# Side-chain swaps in a minibinder against a Vibrio MGMT family protein

The target is an MGMT family protein from Vibrio.

Target sequence: MQSTTKALLKQKFLESVFTVVYAIPSGKVSTYGDVARIAGYPGYARHVGKALSGLPTDSKLPWFRVINSQGKISLQGSDYQRQYQELINDGIAVSSSGKVSLRQYRWEP

Starting binder sequence: MKKSKKEKIEKEKKKLIKRLEKYEKKIKSGKLNESSYSSIIDGLYHDQGKFFRKIGLSNLSAEEIQEAFEFTFQLMERLKKAIEEKQ

The predicted pose of the binder on its target:
Amino acid sequence: MQSTTKALLKQKFLESVFTVVYAIPSGKVSTYGDVARIAGYPGYARHVGKALSGLPTDSKLPWFRVINSQGKISLQGSDYQRQYQELINDGIAVSSSGKVSLRQYRWEP
Amino acid sequence: MKKSKKEKIEKEKKKLIKRLEKYEKKIKSGKLNESSYSSIIDGLYHDQGKFFRKIGLSNLSAEEIQEAFEFTFQLMERLKKAIEEKQ
Repeated sequence: MQSTTKALLKQKFLESVFTVVYAIPSGKVSTYGDVARIAGYPGYARHVGKALSGLPTDSKLPWFRVINSQGKISLQGSDYQRQYQELINDGIAVSSSGKVSLRQYRWEP
Repeated sequence: MKKSKKEKIEKEKKKLIKRLEKYEKKIKSGKLNESSYSSIIDGLYHDQGKFFRKIGLSNLSAEEIQEAFEFTFQLMERLKKAIEEKQ
């Protein structure tokens, strides 16, 4: 394994995560853990969160389709309000407490 | 049935390669700036997401899924290399 660098492994992780997030259909959601698992990195939910938080504000990646395992928006303040509005615009019902029905909206690839 | 699955995957791969070739032509044209390169990278990620939706992950083995990610990784590397050569 001496030929594989830490930087290459991180690059493959990020590209796989971005590809998975872009694959989430309109009107569906995934959890951070789902994205990590589908990308081939089970147990890396926190790293998925980090990758998405680093996106520029004009990114076209549908980051808003990723929520926590309890079906809730985990972001705070203005970021919470942005995700809430994006989900509504995507045709996804969000309760007053920021909850999304995983039973109804979870992407099952 | 299995033959049809493989034919669909190869068809979708060819579509994705054609999209990449269009991006490469835009880069070679020299009419792009730095923000346009970022937009092209996002475009390829979007096209790769569509590719995964169309081939149907639930119908693939773990090995086939891994091969699909390696394929898309190589396309993104090819795109990034084309951008680097222009800068």

All structures and binding changes here are computed predictions, not measurements.

## Step 1: G49->I

The G49->I variant is predicted to bind far less strongly than the starting design, which remains the incumbent, the best design so far. G49, in the binder's second helix, grazes target T19, Y22 and A23. With isoleucine, no reliable complex emerges, probably because a branched side chain cannot fit where the helix passes so close.

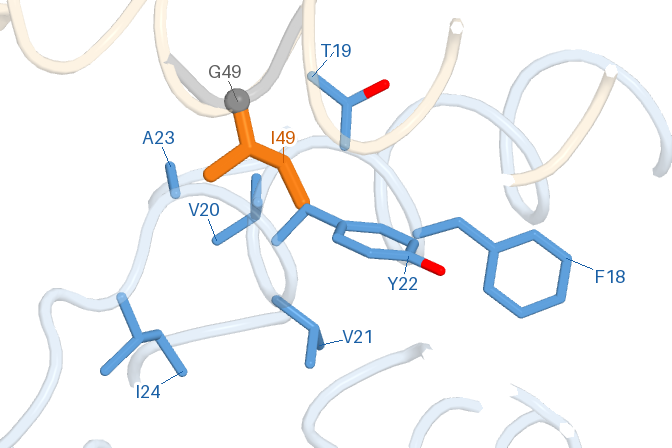
G49->I overlaid on the earlier pose near target T19, Y22 and A23, with the old residue gray, the new orange and the target's blue. These views use one predicted model apiece and draw its polar contacts as dashes; the description keeps to bonds found in a majority of the models.

## Step 2: F52->L + R53->A + F73->Y

In the modelled complex, F52->L + R53->A + F73->Y is a strongly affinity-reducing change. Binder F52 rests on target T19, binder R53 hydrogen-bonds to the backbone of target Y22 and A23, and F73, in the binder's third helix, lies against target L8, Q11, K12 and E15. The variant cannot be placed reliably, and no single swap can be blamed.

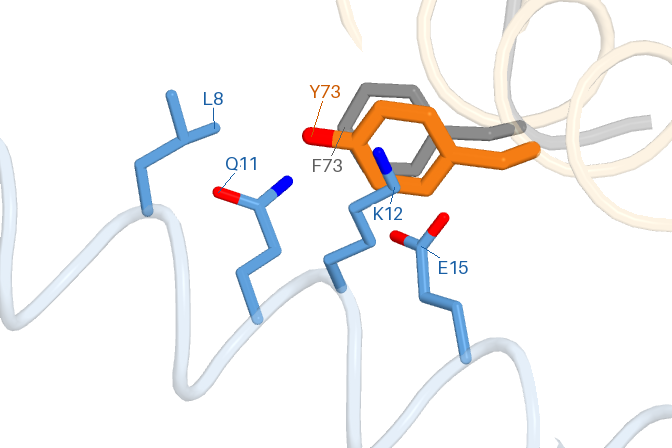
F73->Y beside target L8, Q11, K12 and E15.

## Step 3: H46->E

For H46->E, predicted binding is stronger than that of the incumbent, and the swap is carried forward. Histidine and glutamate at this second-helix position both lie against target Y22, so the contacts do not explain the gain.

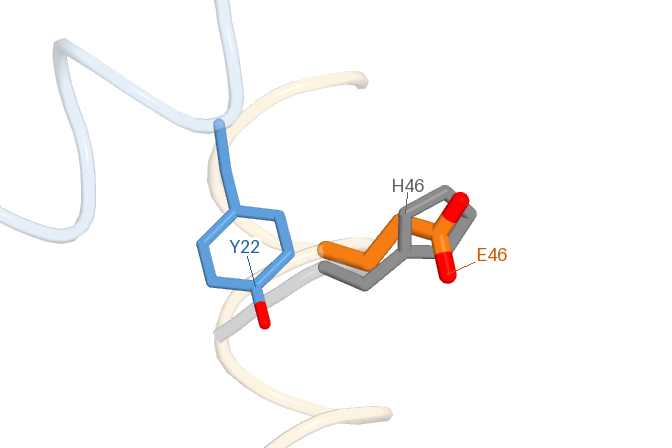
H46->E beside target Y22.

## Step 4: D42->E

If the binder undergoes D42->E, its complex is expected to form about as readily. D42, in the binder's second helix, only skims target Y22 and K60. The longer glutamate hydrogen-bonds to target S59 and the K60 backbone, but ordering a flexible side chain may cost what those bonds provide. The incumbent stays.

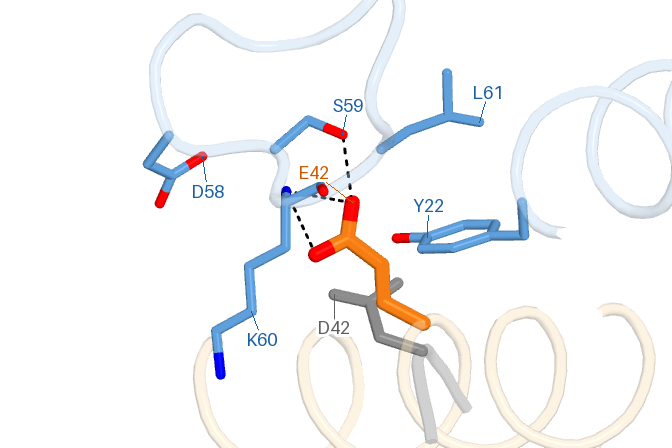
D42->E near target Y22, S59 and K60.

## Step 5: Y45->L

Y45->L seems to enhance predicted affinity, and joins the incumbent. Leucine keeps tyrosine's packing from the second helix onto target E15, F18 and Y22, while binder D42 gains packing and a hydrogen bond with that same Y22. The smaller side chain may let its neighbours settle more closely.

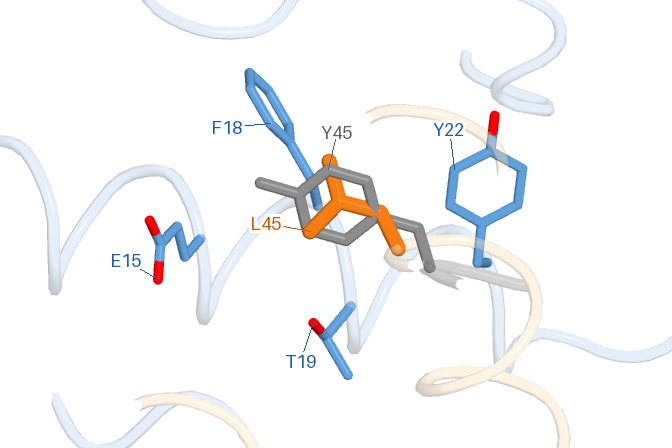
Y45->L against target E15, F18 and Y22.

## Step 6: L45->K

The L45->K variant appears, in the model, to bind far less strongly than the incumbent. Leucine's packing against target E15, F18 and Y22 gives way to an uncertain binding mode. Although lysine could pair with the glutamate, burying its charge beside two aromatic rings is probably too costly.

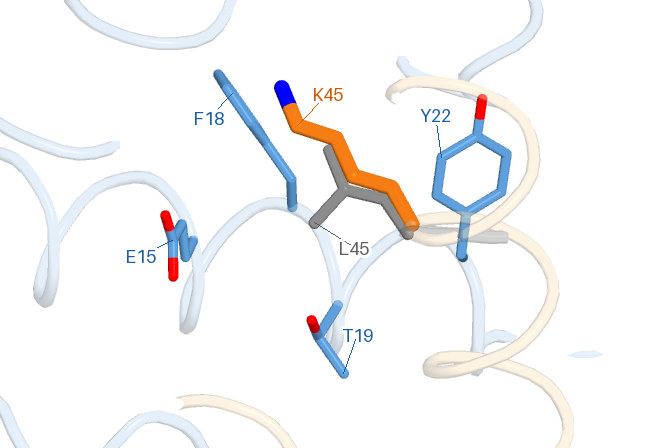
L45->K overlaid on the earlier pose near target E15, F18 and Y22.

## Step 7: E34->D + Q48->A + F73->H

E34->D + Q48->A + F73->H is computed to be an affinity-enhancing change, and all three swaps are kept. In the second helix, position 34 has no lasting target contact before or after, while position 48 trades a hydrogen bond to target T19 for packing against it. Binder H73 retains phenylalanine's contact with target K12 and E15, and adds hydrogen bonds to target E15 and S16. Histidine plausibly suits this polar patch, but its contribution is not isolated.

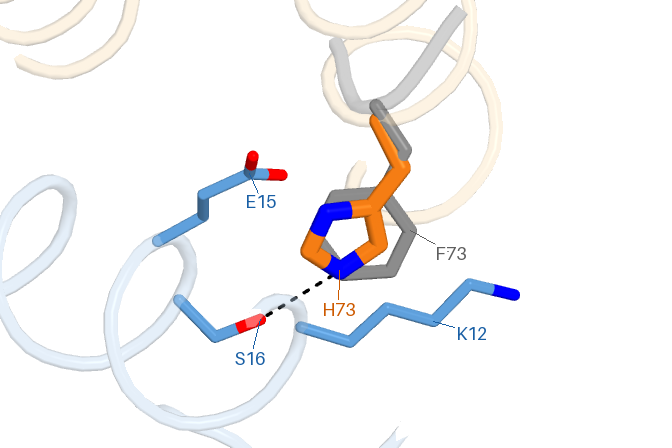
F73->H beside target K12, E15 and S16.

## Step 8: L45->Y + S58->K + H73->F

With L45->Y + S58->K + H73->F, modelled binding is much weaker than the incumbent's. Binder loop residue K58 reaches target P109, and binder Y45 keeps leucine's partners. However, position 73 loses its hydrogen bonds, and binder D42 and A48 stop packing against target Y22 and T19, respectively. The two reversions are plausible causes.

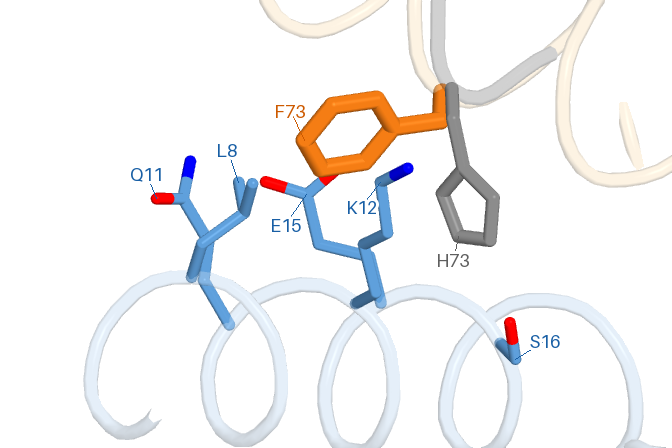
H73->F among target L8, Q11, K12, E15 and S16.

## Step 9: G49->W

After G49->W, the complex is predicted to form far less readily. Glycine sits just off target T19, Y22 and A23, whereas tryptophan yields no dependable bound arrangement. As with isoleucine, crowding is the likely reason.

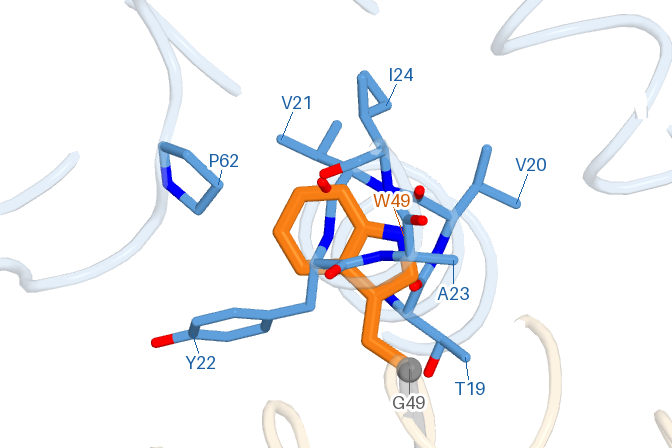
G49->W overlaid on the earlier pose near target T19, Y22 and A23.

## Step 10: R53->M + I65->L + F69->N

R53->M + I65->L + F69->N sharply diminishes computed affinity. In the incumbent, R53 hydrogen-bonds to the backbone of target A23. On the binder's third helix, I65 brushes target I38, and F69 covers target S16, T19, V20, I38 and A39. The variant finds no convincing placement. Losing arginine's bond or putting an amide on a largely nonpolar patch could each contribute.

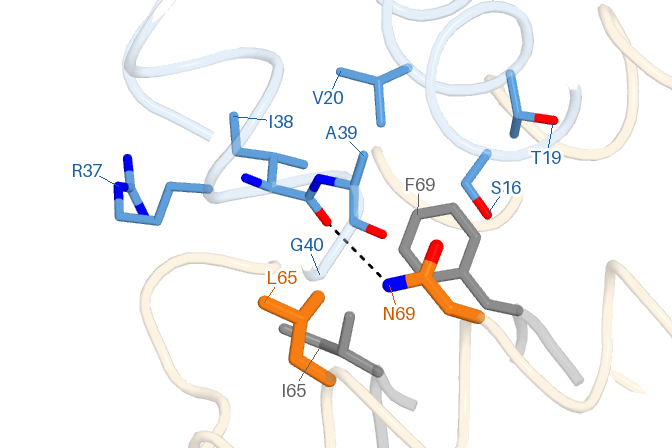
F69->N and I65->L near target V20, I38 and A39.

## Step 11: L45->F + H73->R + K80->R

The L45->F + H73->R + K80->R variant is expected to bind much less strongly than the incumbent. Binder F45 keeps leucine's partners, and third-helix R80 preserves the salt bridge to target E15. Binder R73, however, loses histidine's hydrogen bond to that glutamate. Binder A48 also leaves target T19, and binder E70 loses its salt bridge to target K12. Arginine may fit position 73 poorly, though the swaps cannot be separated here.

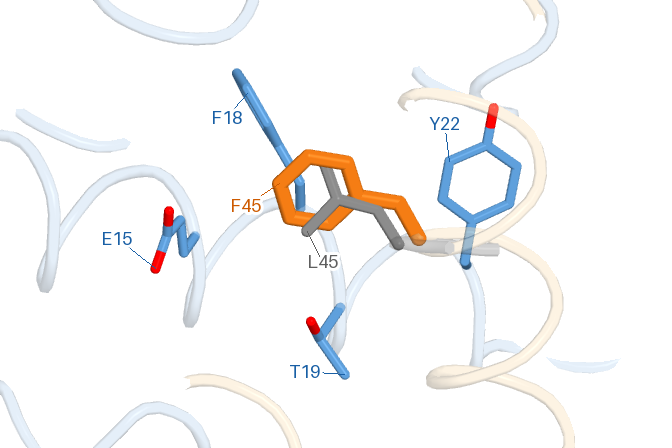
L45->F against target E15, F18 and Y22.

## Step 12: D42->S + L45->Y + E46->Q

D42->S + L45->Y + E46->Q is modelled as a severely affinity-reducing change. All three positions still touch target Y22, although serine keeps only aspartate's hydrogen bond and not its packing. Binder A48 loses target T19, and binder K80 loses its salt bridge to target E15. Tyrosine probably contributes, given step 5, but the other swaps may too.

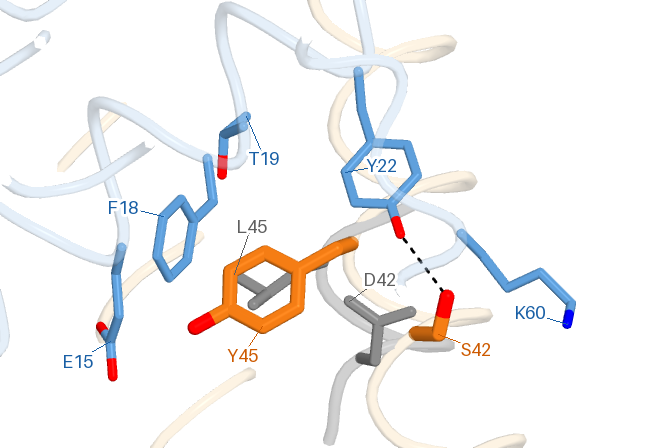
L45->Y and D42->S near target E15, F18, Y22 and K60.

## Step 13: H73->K

For H73->K, predicted binding is far weaker than that of the incumbent. Lysine merely grazes target S16 and Y41, giving up histidine's packing and its hydrogen bonds to target E15 and S16. Binder A48, E70 and M76 also lose their contacts with target T19, K12 and E15, respectively. A long, positive side chain seems ill suited beside target K12, consistent with the arginine variant in step 11.

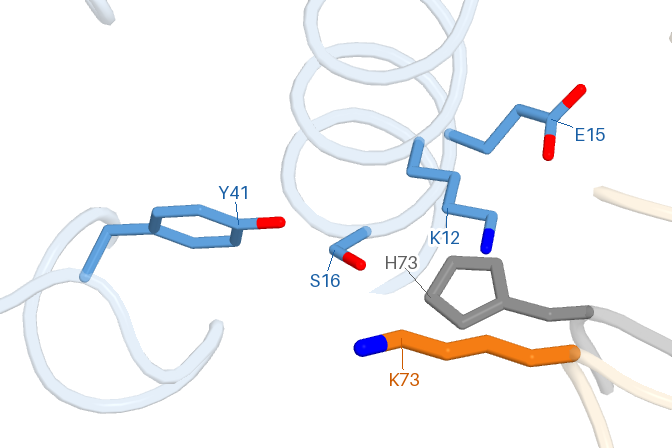
H73->K near target K12, E15, S16 and Y41.

## Step 14: S58->K

With S58->K, the modelled complex forms about as readily, and the incumbent stays. Lysine turns the loop's glancing contact with target P109 into packing, without evident benefit. This supports attributing the loss in step 8 to the reversions.

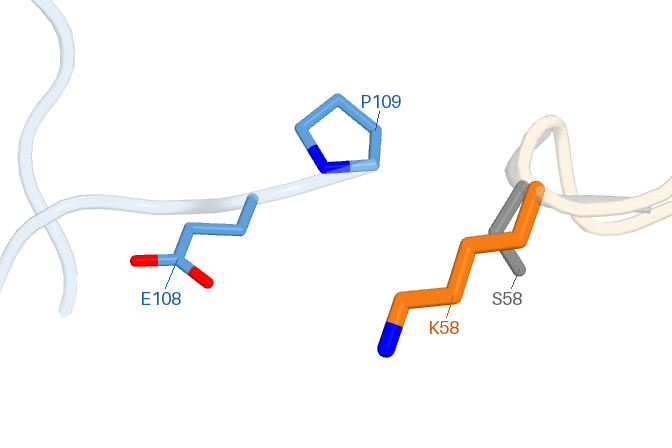
S58->K beside target E108 and P109.

## Step 15: D42->E

D42->E, now on the updated incumbent, seems to leave predicted affinity intact and is not kept. Aspartate's packing and hydrogen bond with target Y22 are exchanged for bonds to target S59 and the K60 backbone, apparently an even trade.

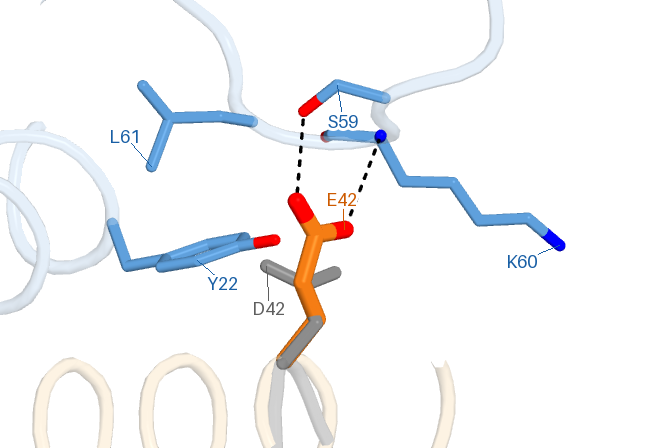
D42->E among target Y22, S59, K60 and L61.

## Step 16: F69->V

The F69->V variant is computed to bind far less strongly than the incumbent. Phenylalanine spans target S16, T19, V20, I38 and A39, while valine only skims part of that surface. It is probably too short, and new packing by binder R53 and S58 does not compensate.

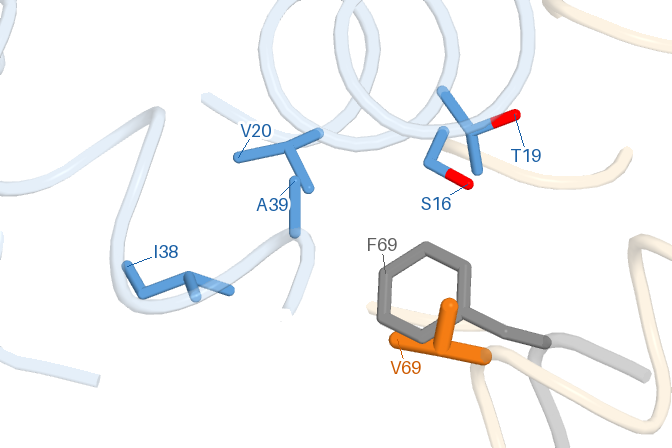
F69->V facing target S16, T19, V20, I38 and A39.

## Step 17: G49->L

G49->L is a strongly affinity-reducing change in the prediction. Glycine's close approach to target T19, Y22 and A23 again gives way to an unresolved complex. Three differently shaped hydrophobic side chains fare alike here, suggesting a lack of room.

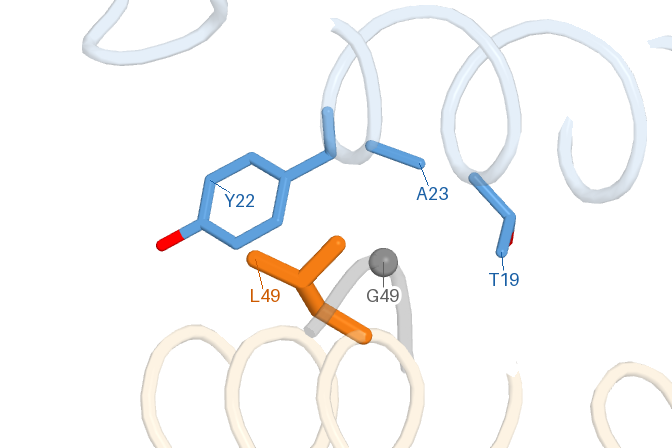
G49->L overlaid on the earlier pose near target T19, Y22 and A23.

## Step 18: L45->F + F52->L + F69->L

For L45->F + F52->L + F69->L, predicted binding is on par with that of the incumbent, which is retained. Binder F45 keeps the same partners. Binder L69 loses target V20 and I38, but binder L52 adds target V20 and A23, and binder L57 gains target W107. The two new leucines may share the work of covering the nonpolar patch.

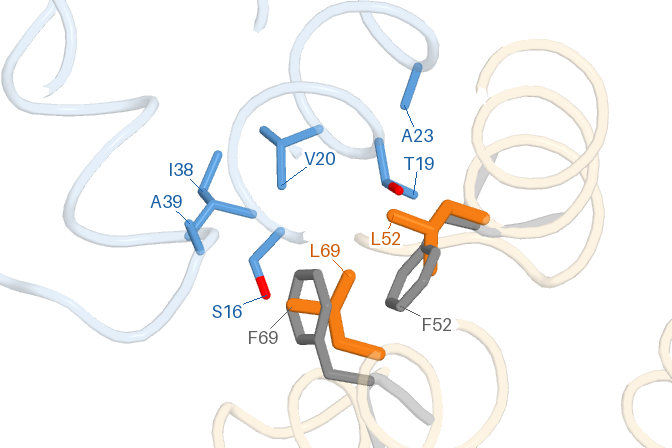
F69->L and F52->L near target T19, V20, A23 and I38.

## What the target wants from a binder

The best design is the incumbent from step 7, carrying E34->D + Y45->L + H46->E + Q48->A + F73->H. It is predicted to bind far more strongly than the start, with a confidently modelled interface.

Final binder sequence: MKKSKKEKIEKEKKKLIKRLEKYEKKIKSGKLNDSSYSSIIDGLLEDAGKFFRKIGLSNLSAEEIQEAFEFTHQLMERLKKAIEEKQ

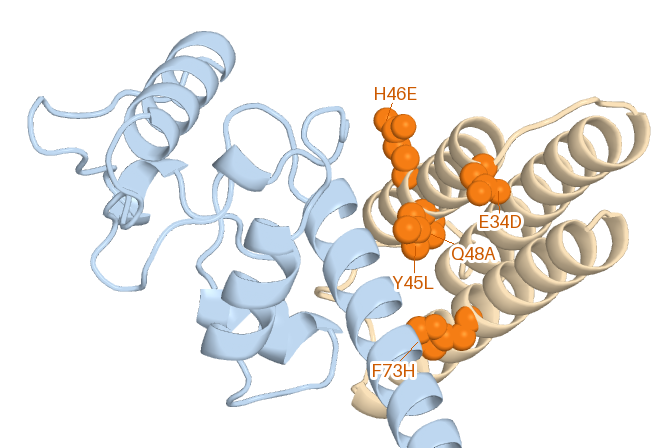
The whole final complex, with the target pale blue, the binder pale orange and side chains that differ from the start as orange spheres.

The predictions favor a close-fitting nonpolar centre with polar contacts around it, carried by the binder's second and third helices. Binder position 45 suits a hydrophobic side chain against target F18 and Y22: leucine beats tyrosine, and phenylalanine is tolerated in one combination. Position 69 needs enough nonpolar reach for the patch around target V20 and A39, supplied by phenylalanine or perhaps by leucine alongside binder L52. Position 49 is best left as glycine.

Among the binder's polar residues, the predictions favor glutamate over histidine at 46, and histidine at 73, where it bonds to target E15 and S16. Aspartate and glutamate serve equally at 42, as do serine and lysine at 58. Binder R53 bonds to the backbone of target A23, and binder E70 and K80 form salt bridges with target K12 and E15, though none of the three is tested alone.

The swaps to avoid, by these predictions, are those that put bulk at 49, lysine at 45 or 73, or a side chain as short as valine at 69.